# Substitutions in a minibinder against protein-L-isoaspartate O-methyltransferase 1

The binder covered a surface made mainly of β-strands and their adjoining loops, where nonpolar side chains lay among arginines and glutamates. The target was protein-L-isoaspartate O-methyltransferase 1 from the Terrabacteria group, possibly a single domain of it.

Target sequence: MTQEEATAIAWEAIEQAGGTRSIYRNPRQAFSAHSRRMIDVGEHKVEIRYGEISTPAVATVNGWVFEIHDEDIELLIRPPKPRN

Starting binder, 86 residues: GSYVSPDDYEVSLFRDDGNLIVVIRAGDEVFEFSGPSEDELSVRHYDDYDEVAAEYPGELDVEDLDDSEFDAAVAAVRAVRRYDRQ

Predicted complex (target, then binder):
């Protein structure tokens, strides 16, 4: 899976969850740090971890970990590359 | 030689004696974060990834991490990114 493919899957999951700052956050849960959604995008499972109001959400899909901003996705962790 | 951008950090995860170990290669620099949680991470700086990674048994996938370990791994990557941007 390429970075471009993983990014598209993560973004689709964010849209299904209601955006980069989910309206599903309980205010108490948002201040307790870990509100989670599991979203299916085709055959892929995406876990979205919503932090406090000032903290970007983090999405995990197939070993890829992204930091989610209002209009941008930044890579945090990628699956290991094979060594030659 | 390779160069590493923020999109190309090599991140390897291990467990050792109750600690999460996060080894991050950012260009020519290698960082080893070690600790039980994001609040108790120590960091060491090295020149050679294989020197560090060879000391640890079996590499973990990110899906194998518990919540505390996952938060620590993300914190380590964020710390390296802050260093790189300075």
């Amino acid at each position: 899976m390429t970075q471009e493919e993983a990014t598209a899957i993560a973004w689709e999951a964010i849209e299904q969850a209601g955006g980069t700052r989910s309206i599903y956050r309980n205010p108490r849960q948002a201040f307790s740090a870990h509100s989670r959604r599991m979203i299916d995008v085709g055959e892929h499972k995406v876990e979205i971890r919503y932090g406090e109001i000032s903290t970007p959400a983090v999405a995990t899909v197939n070993g890829w970990v992204f930091e989610i901003h209002d209009e941008d996705i930044e890579l945090l962790i990628r699956p290991p590359k094979p060594r030659n | 030689g390779s160069y590493v951008s923020p999109d190309d950090y090599e991140v390897s995860l291990f467990r050792d004696d109750g600690n999460l170990i996060v080894v991050i290669r950012a260009g020519d620099e290698v960082f080893e974060f070690s600790g039980p949680s994001e609040d108790e991470l120590s960091v060491r700086h090295y020149d050679d990834y294989d020197e560090v990674a060879a000391e640890y048994p079996g590499e973990l996938d990110v899906e194998d991490l518990d919540d505390s370990e996952f938060d620590a791994a993300v914190a380590a990557v964020r710390a390296v990114r802050r260093y790189d941007r300075q």

All structures and outcomes here came from computational prediction, not from experiments.

The binder's second helix supplied most of the initial contacts. Its Phe70 lay against target Arg49, Val58 and Val65, and its Val74 and Val77 met target Leu76. Its Asp67 paired with target Arg36 and Arg49, while its Arg78, Arg81 and Arg85 reached the target's acidic patch of Glu67 and Glu74.

Each mutant carried substitutions in the binder and was compared with the parent, the best design up to that point.

## E59I/D61S

E59I/D61S scored above the starting design and became the parent. In a binder loop, Glu59 had only grazed target Pro80, whereas Ile59 rested against it, plausibly because a nonpolar side chain suits the proline ring. Ser61 gained light contact with target Gly63 and Pro80, although binder Glu63 lost its hydrogen bond to the target backbone.

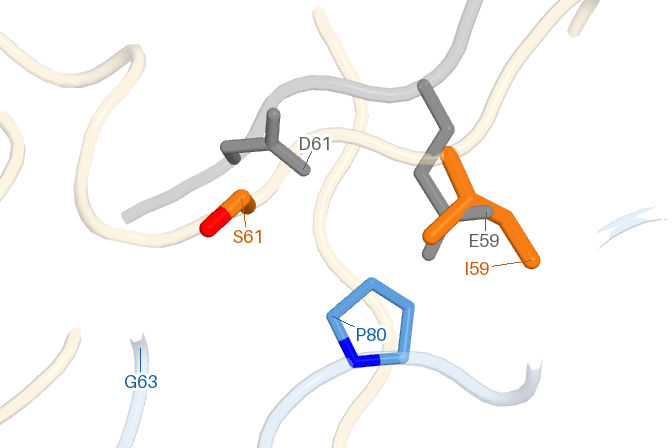
E59I/D61S near target Gly63 and Pro80, with old side chains gray, new ones orange and target residues blue. Throughout, dashed lines are the polar contacts of just the one model drawn; only those that persist from model to model count as bonds in the text.

## L60Q/D67S

L60Q/D67S ranked far lower than the parent. Ser67, short and neutral, could not keep the aspartate's salt bridges to target Arg36 and Arg49, a likely cost. Gln60 also gave up the leucine's faint contact with target Pro80.

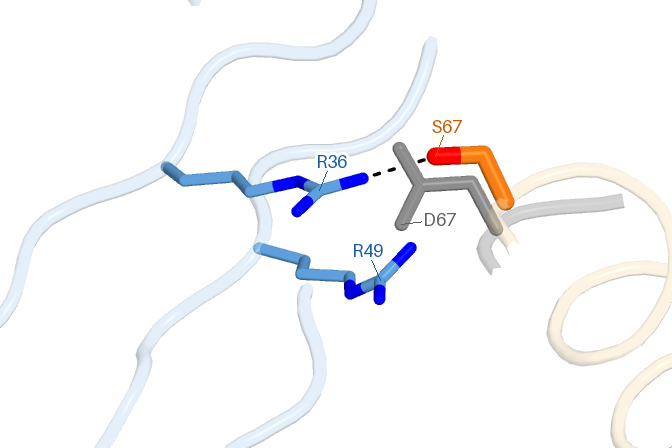
D67S with target Arg36 and Arg49.

## S2P/V23I

S2P/V23I was predicted to be advantageous and was carried forward. Near the binder's N-terminus, Ser2 had made no lasting contact, but Pro2 settled against Trp11 in a target helix. Proline rings stack well on aromatics, which may explain the gain. Position 23, in the second strand, stayed outside the interface, though an internal effect remained possible.

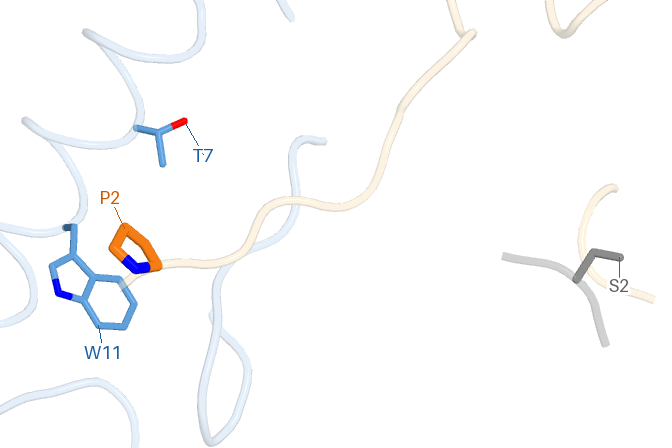
S2P with target Thr7 and Trp11, the old binder superimposed on the new pose.

## I59L/R81E

I59L/R81E scored far below the parent. Leu59 preserved the contact with target Pro80, so suspicion fell on the charge reversal. Binder Arg81 had formed salt bridges with target Glu67 and Glu74, and Glu81 put a negative charge beside both.

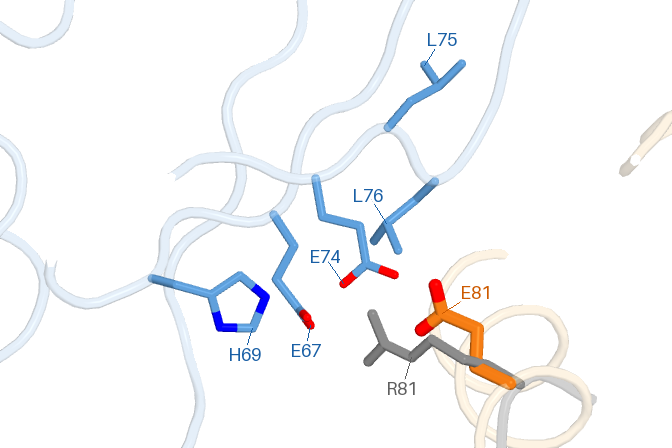
R81E with target Glu67, His69, Glu74, Leu75 and Leu76.

## L60E/F70D

The prediction for L60E/F70D was severely damaging. No reliable pose emerged, so the new contacts could not be read. The binder's Phe70 had covered target Val58 and Val65, a nonpolar surface ill suited to aspartate, and its Leu60 had brushed target Pro80.

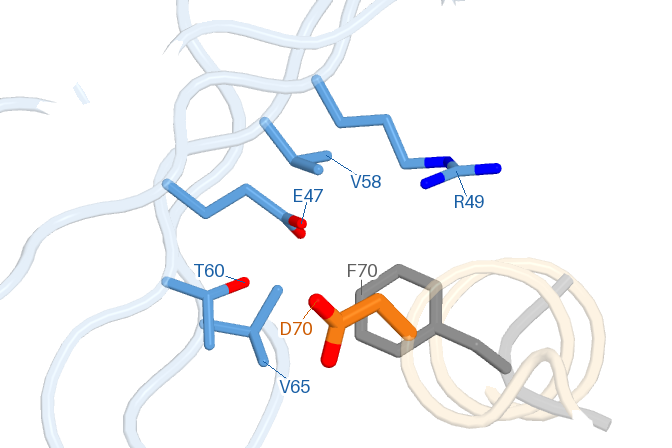
F70D with target Glu47, Arg49, Val58, Thr60 and Val65.

## V62H/F70E

V62H/F70E also ranked much lower, and its placement was uncertain. In the parent, loop residue Val62 nestled against target Gly63, Val65 and Ile77. Making both it and binder Phe70 polar probably undermined the hydrophobic contact around target Val65.

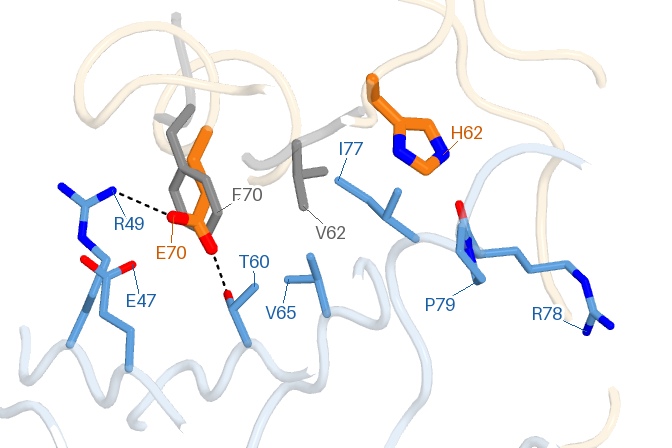
V62H/F70E with target Glu47, Arg49, Thr60, Val65, Ile77, Arg78 and Pro79.

## V4A/R81E

V4A/R81E scored well below the parent. Ala4 lost the valine's contacts with target Thr7, Glu74 and Leu75, and Glu81 again faced the like charge of target Glu74. The pose moved, and binder Arg85 lost its own salt bridge to that glutamate.

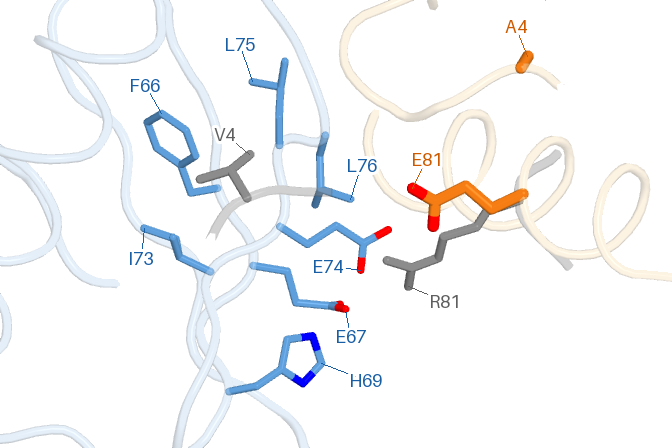
V4A/R81E with target Phe66, Glu67, His69 and Ile73 through Leu76.

## V4F/I59T

V4F/I59T ranked lower than the parent. Despite its size, Phe4 kept none of the valine's contacts, and the smaller, more polar Thr59 only skimmed target Pro80. Either loss of nonpolar contact could have been responsible.

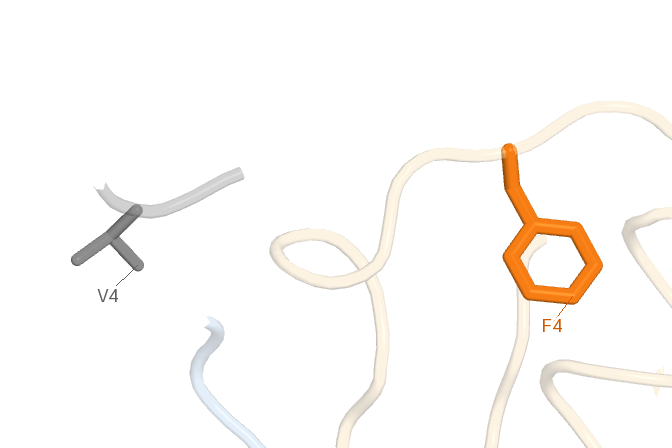
V4F, the old binder superimposed on the new pose, with no target residue close enough to draw.

## E63Y/D71N

E63Y/D71N was predicted to be tolerated, ranking about level with the parent, which was kept. Where the glutamate had made little contact, Tyr63 lay against target Thr60, Asn62 and Gly63 and hydrogen-bonded to the backbone of the latter two. Asn71, like the aspartate, hardly met target Arg49. Binder Val77 lost contact with target Ile77, perhaps offsetting the gains.

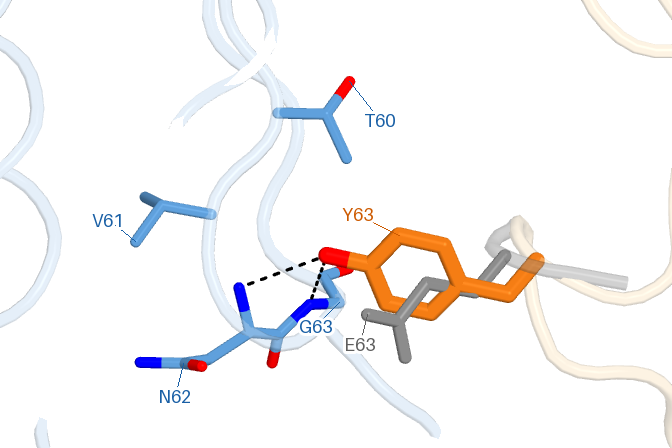
E63Y with target Thr60, Val61, Asn62 and Gly63.

## E55R/E63L

E55R/E63L ranked higher and became the new parent. Leu63 fitted against target Asn62 and Gly63, which the glutamate had merely brushed. As with tyrosine, an uncharged side chain seemed to cover this loop more fully. Position 55, in the first helix, made no persistent target contact before or after, but its charge reversal may also have contributed.

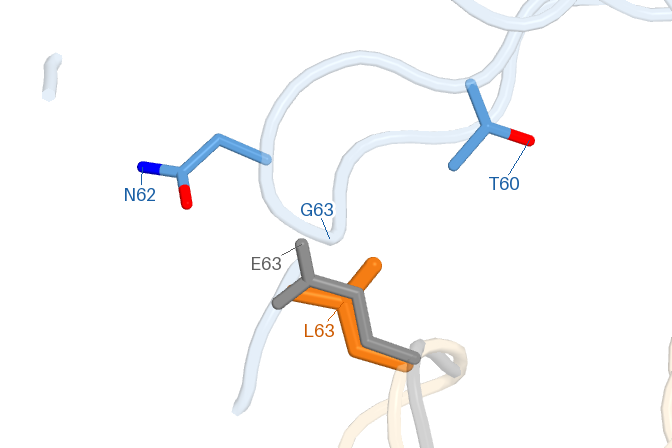
E63L with target Thr60, Asn62 and Gly63.

## L60V/D71S

L60V/D71S scored below the parent. Val60 retained a faint contact with target Pro80, while Ser71 lost a marginal one with target Arg49. Such small contact changes did not explain the drop.

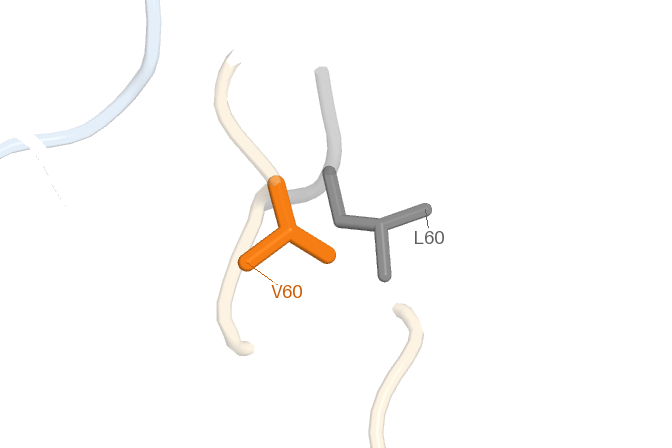
L60V, with no target residue close enough to draw.

## D67E/A73S

D67E/A73S was predicted to be highly damaging, and no dependable pose was found. Glu67 kept the negative charge, so the aspartate's shorter reach may have mattered for pairing with target Arg36 and Arg49. Alternatively, serine may have disturbed the second helix, where Ala73 had lightly touched target Ile77.

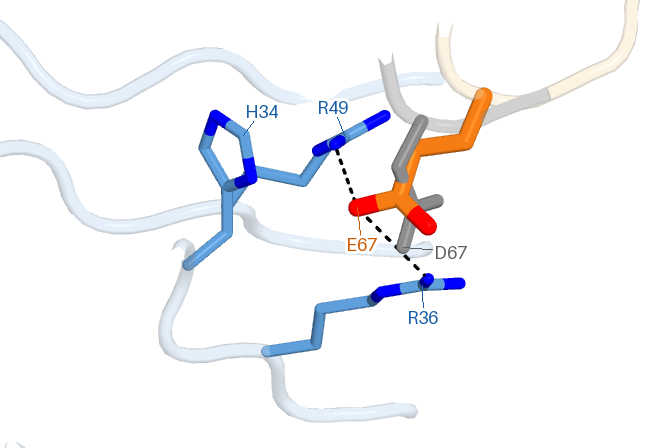
D67E with target His34, Arg36 and Arg49.

## I59Y/R85I

I59Y/R85I ranked far lower. Tyr59 still lay against target Pro80, but Ile85 could not replace the arginine's salt bridge to target Glu74. That lost charge pair was the more evident explanation.

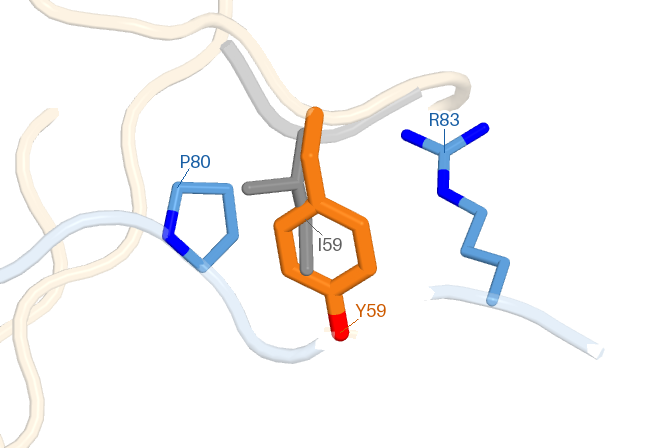
I59Y with target Pro80 and Arg83.

## D67G/A73V

D67G/A73V scored much below the parent and could not be placed with confidence. Glycine removed the carboxylate that had engaged target Arg36 and Arg49. Both glycine and valine are also poorer helix formers than alanine, so the second helix itself may have suffered.

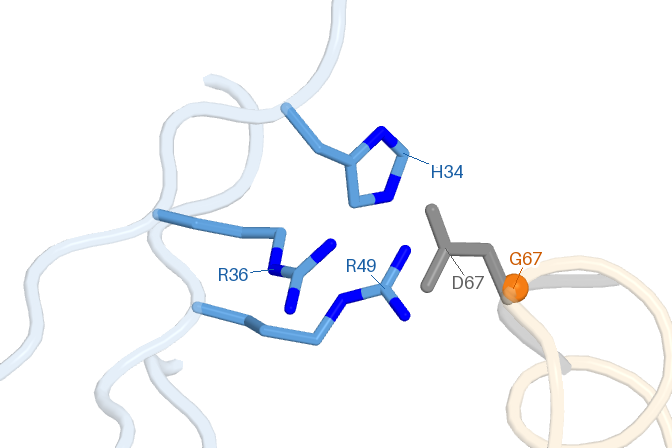
D67G with target His34, Arg36 and Arg49.

## P2G/V62F

P2G/V62F was predicted to be strongly damaging, leaving the pose unresolved. Glycine took away the ring that had met target Trp11, and phenylalanine may have been a poor fit for the valine's place beside target Gly63, Val65 and Ile77.

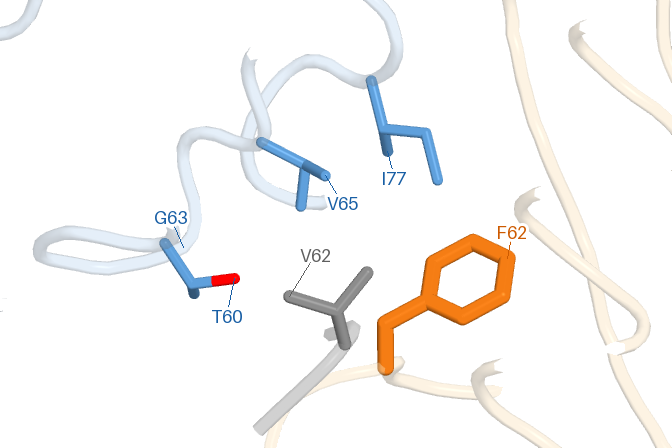
V62F with target Thr60, Gly63, Val65 and Ile77.

## Y3R/V62F

Y3R/V62F likewise fell far below the parent in rank, without a trustworthy pose. Binder Tyr3 had only skirted target Asp72 through Leu75. The repeated result pointed toward Phe62, although that substitution was never tested alone.

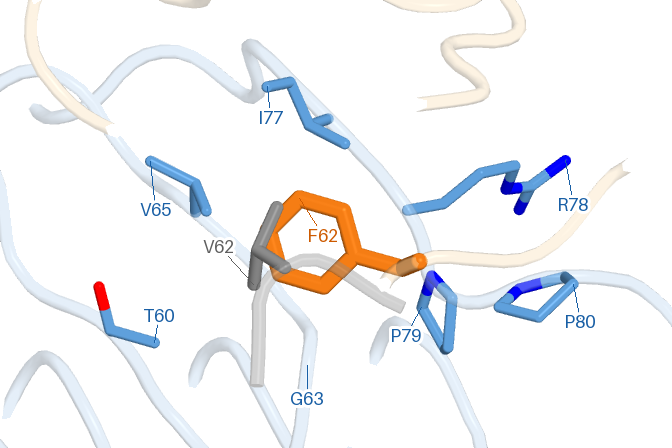
V62F with target Thr60, Gly63, Val65 and Ile77 through Pro80, the mutant superimposed on the earlier design's pose.

## P2L/R81H

P2L/R81H ranked lower. Leu2 did not keep the proline's contact with target Trp11. His81, shorter and mostly neutral, still touched target Glu74 but lost the salt bridge and the contact with target Leu76. A new hydrogen bond from binder Tyr9 to the backbone of that leucine apparently did not compensate.

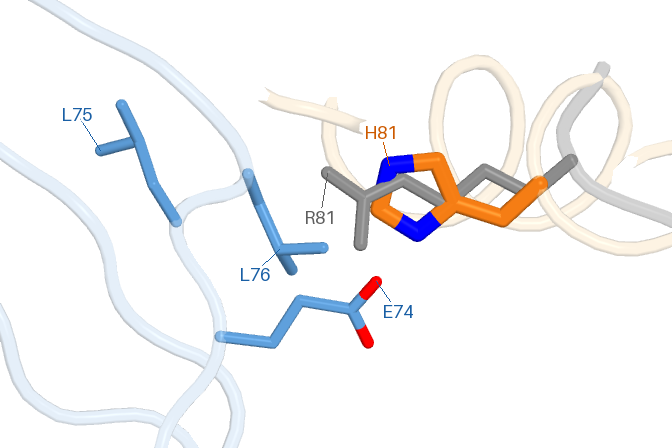
R81H with target Glu74, Leu75 and Leu76.

## Y3V/F70E

Y3V/F70E scored far below the parent, with no credible placement on the target. Binder Tyr3 had made only slight contacts, so the likelier cause was again an acid replacing the aromatic ring over target Val58 and Val65, even with target Arg49 nearby.

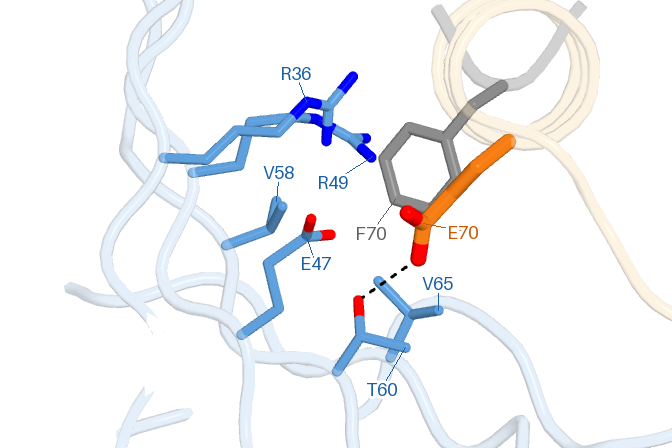
F70E with target Arg36, Glu47, Arg49, Val58, Thr60 and Val65.

## V62I/A73Q

V62I/A73Q was predicted to be very damaging. Gln73 pressed against target Ile77, but Ile62 lost the valine's contacts, including the one with that isoleucine. Binder Leu63 left target Gly63 for Pro80, binder Ile59 lost that proline, and binder Arg81 lay less closely against target Glu74. Added bulk at either position may have displaced the loop.

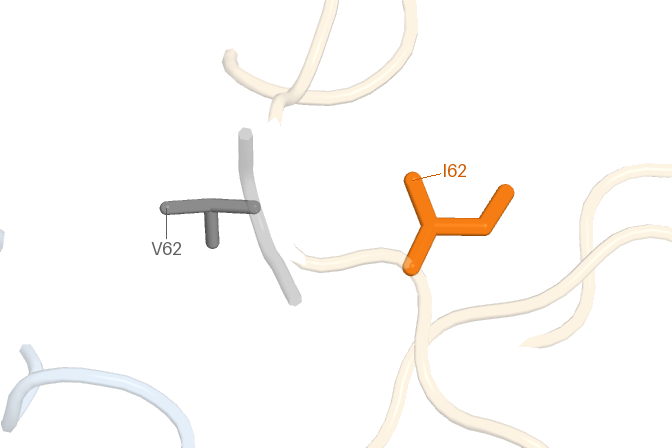
V62I, the old binder superimposed on the new pose, with no target residue close enough to draw.

## The final design and what the target favored

The best design combined E59I/D61S, S2P/V23I and E55R/E63L. It ranked far higher than the start, and its interface was predicted with confidence.

Final binder: GPYVSPDDYEVSLFRDDGNLIVIIRAGDEVFEFSGPSEDELSVRHYDDYDEVAARYPGILSVLDLDDSEFDAAVAAVRAVRRYDRQ

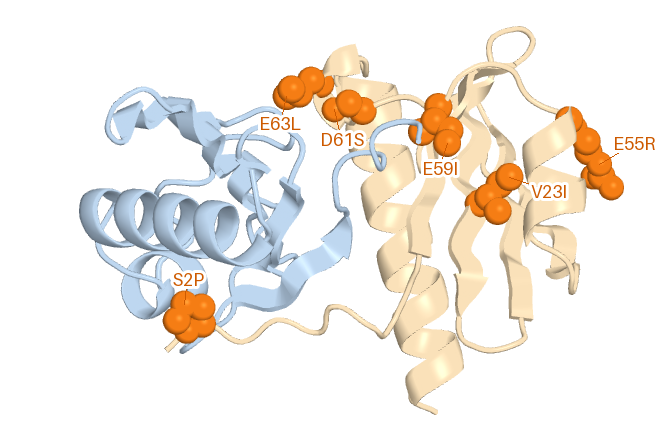
The final complex, with the target pale blue, the binder pale orange and side chains differing from the start as orange spheres.

Because substitutions came in pairs, each positional preference remained an inference. The predictions favored a nonpolar core: binder Phe70 over target Val58 and Val65, a compact Val62 beside target Val65 and Ile77, and binder Val11 and Val77 also meeting that isoleucine. At the edges, they favored binder Pro2 against target Trp11, Ile59 against target Pro80, and Leu63 against target Asn62 and Gly63.

They also favored complementary charges, with binder Asp67 facing target Arg36 and Arg49, and binder Arg81 and Arg85 facing target Glu74. Binder Arg78, never varied, paired with target Glu67 and hydrogen-bonded to the backbone of target Pro56.

The changes to avoid in the binder, by these predictions, were acids at 70 or 81, larger side chains at 62 or 73, and loss of Asp67 or the arginines facing target Glu74. Replacing binder Val4 or Leu60 also consistently accompanied lower rankings.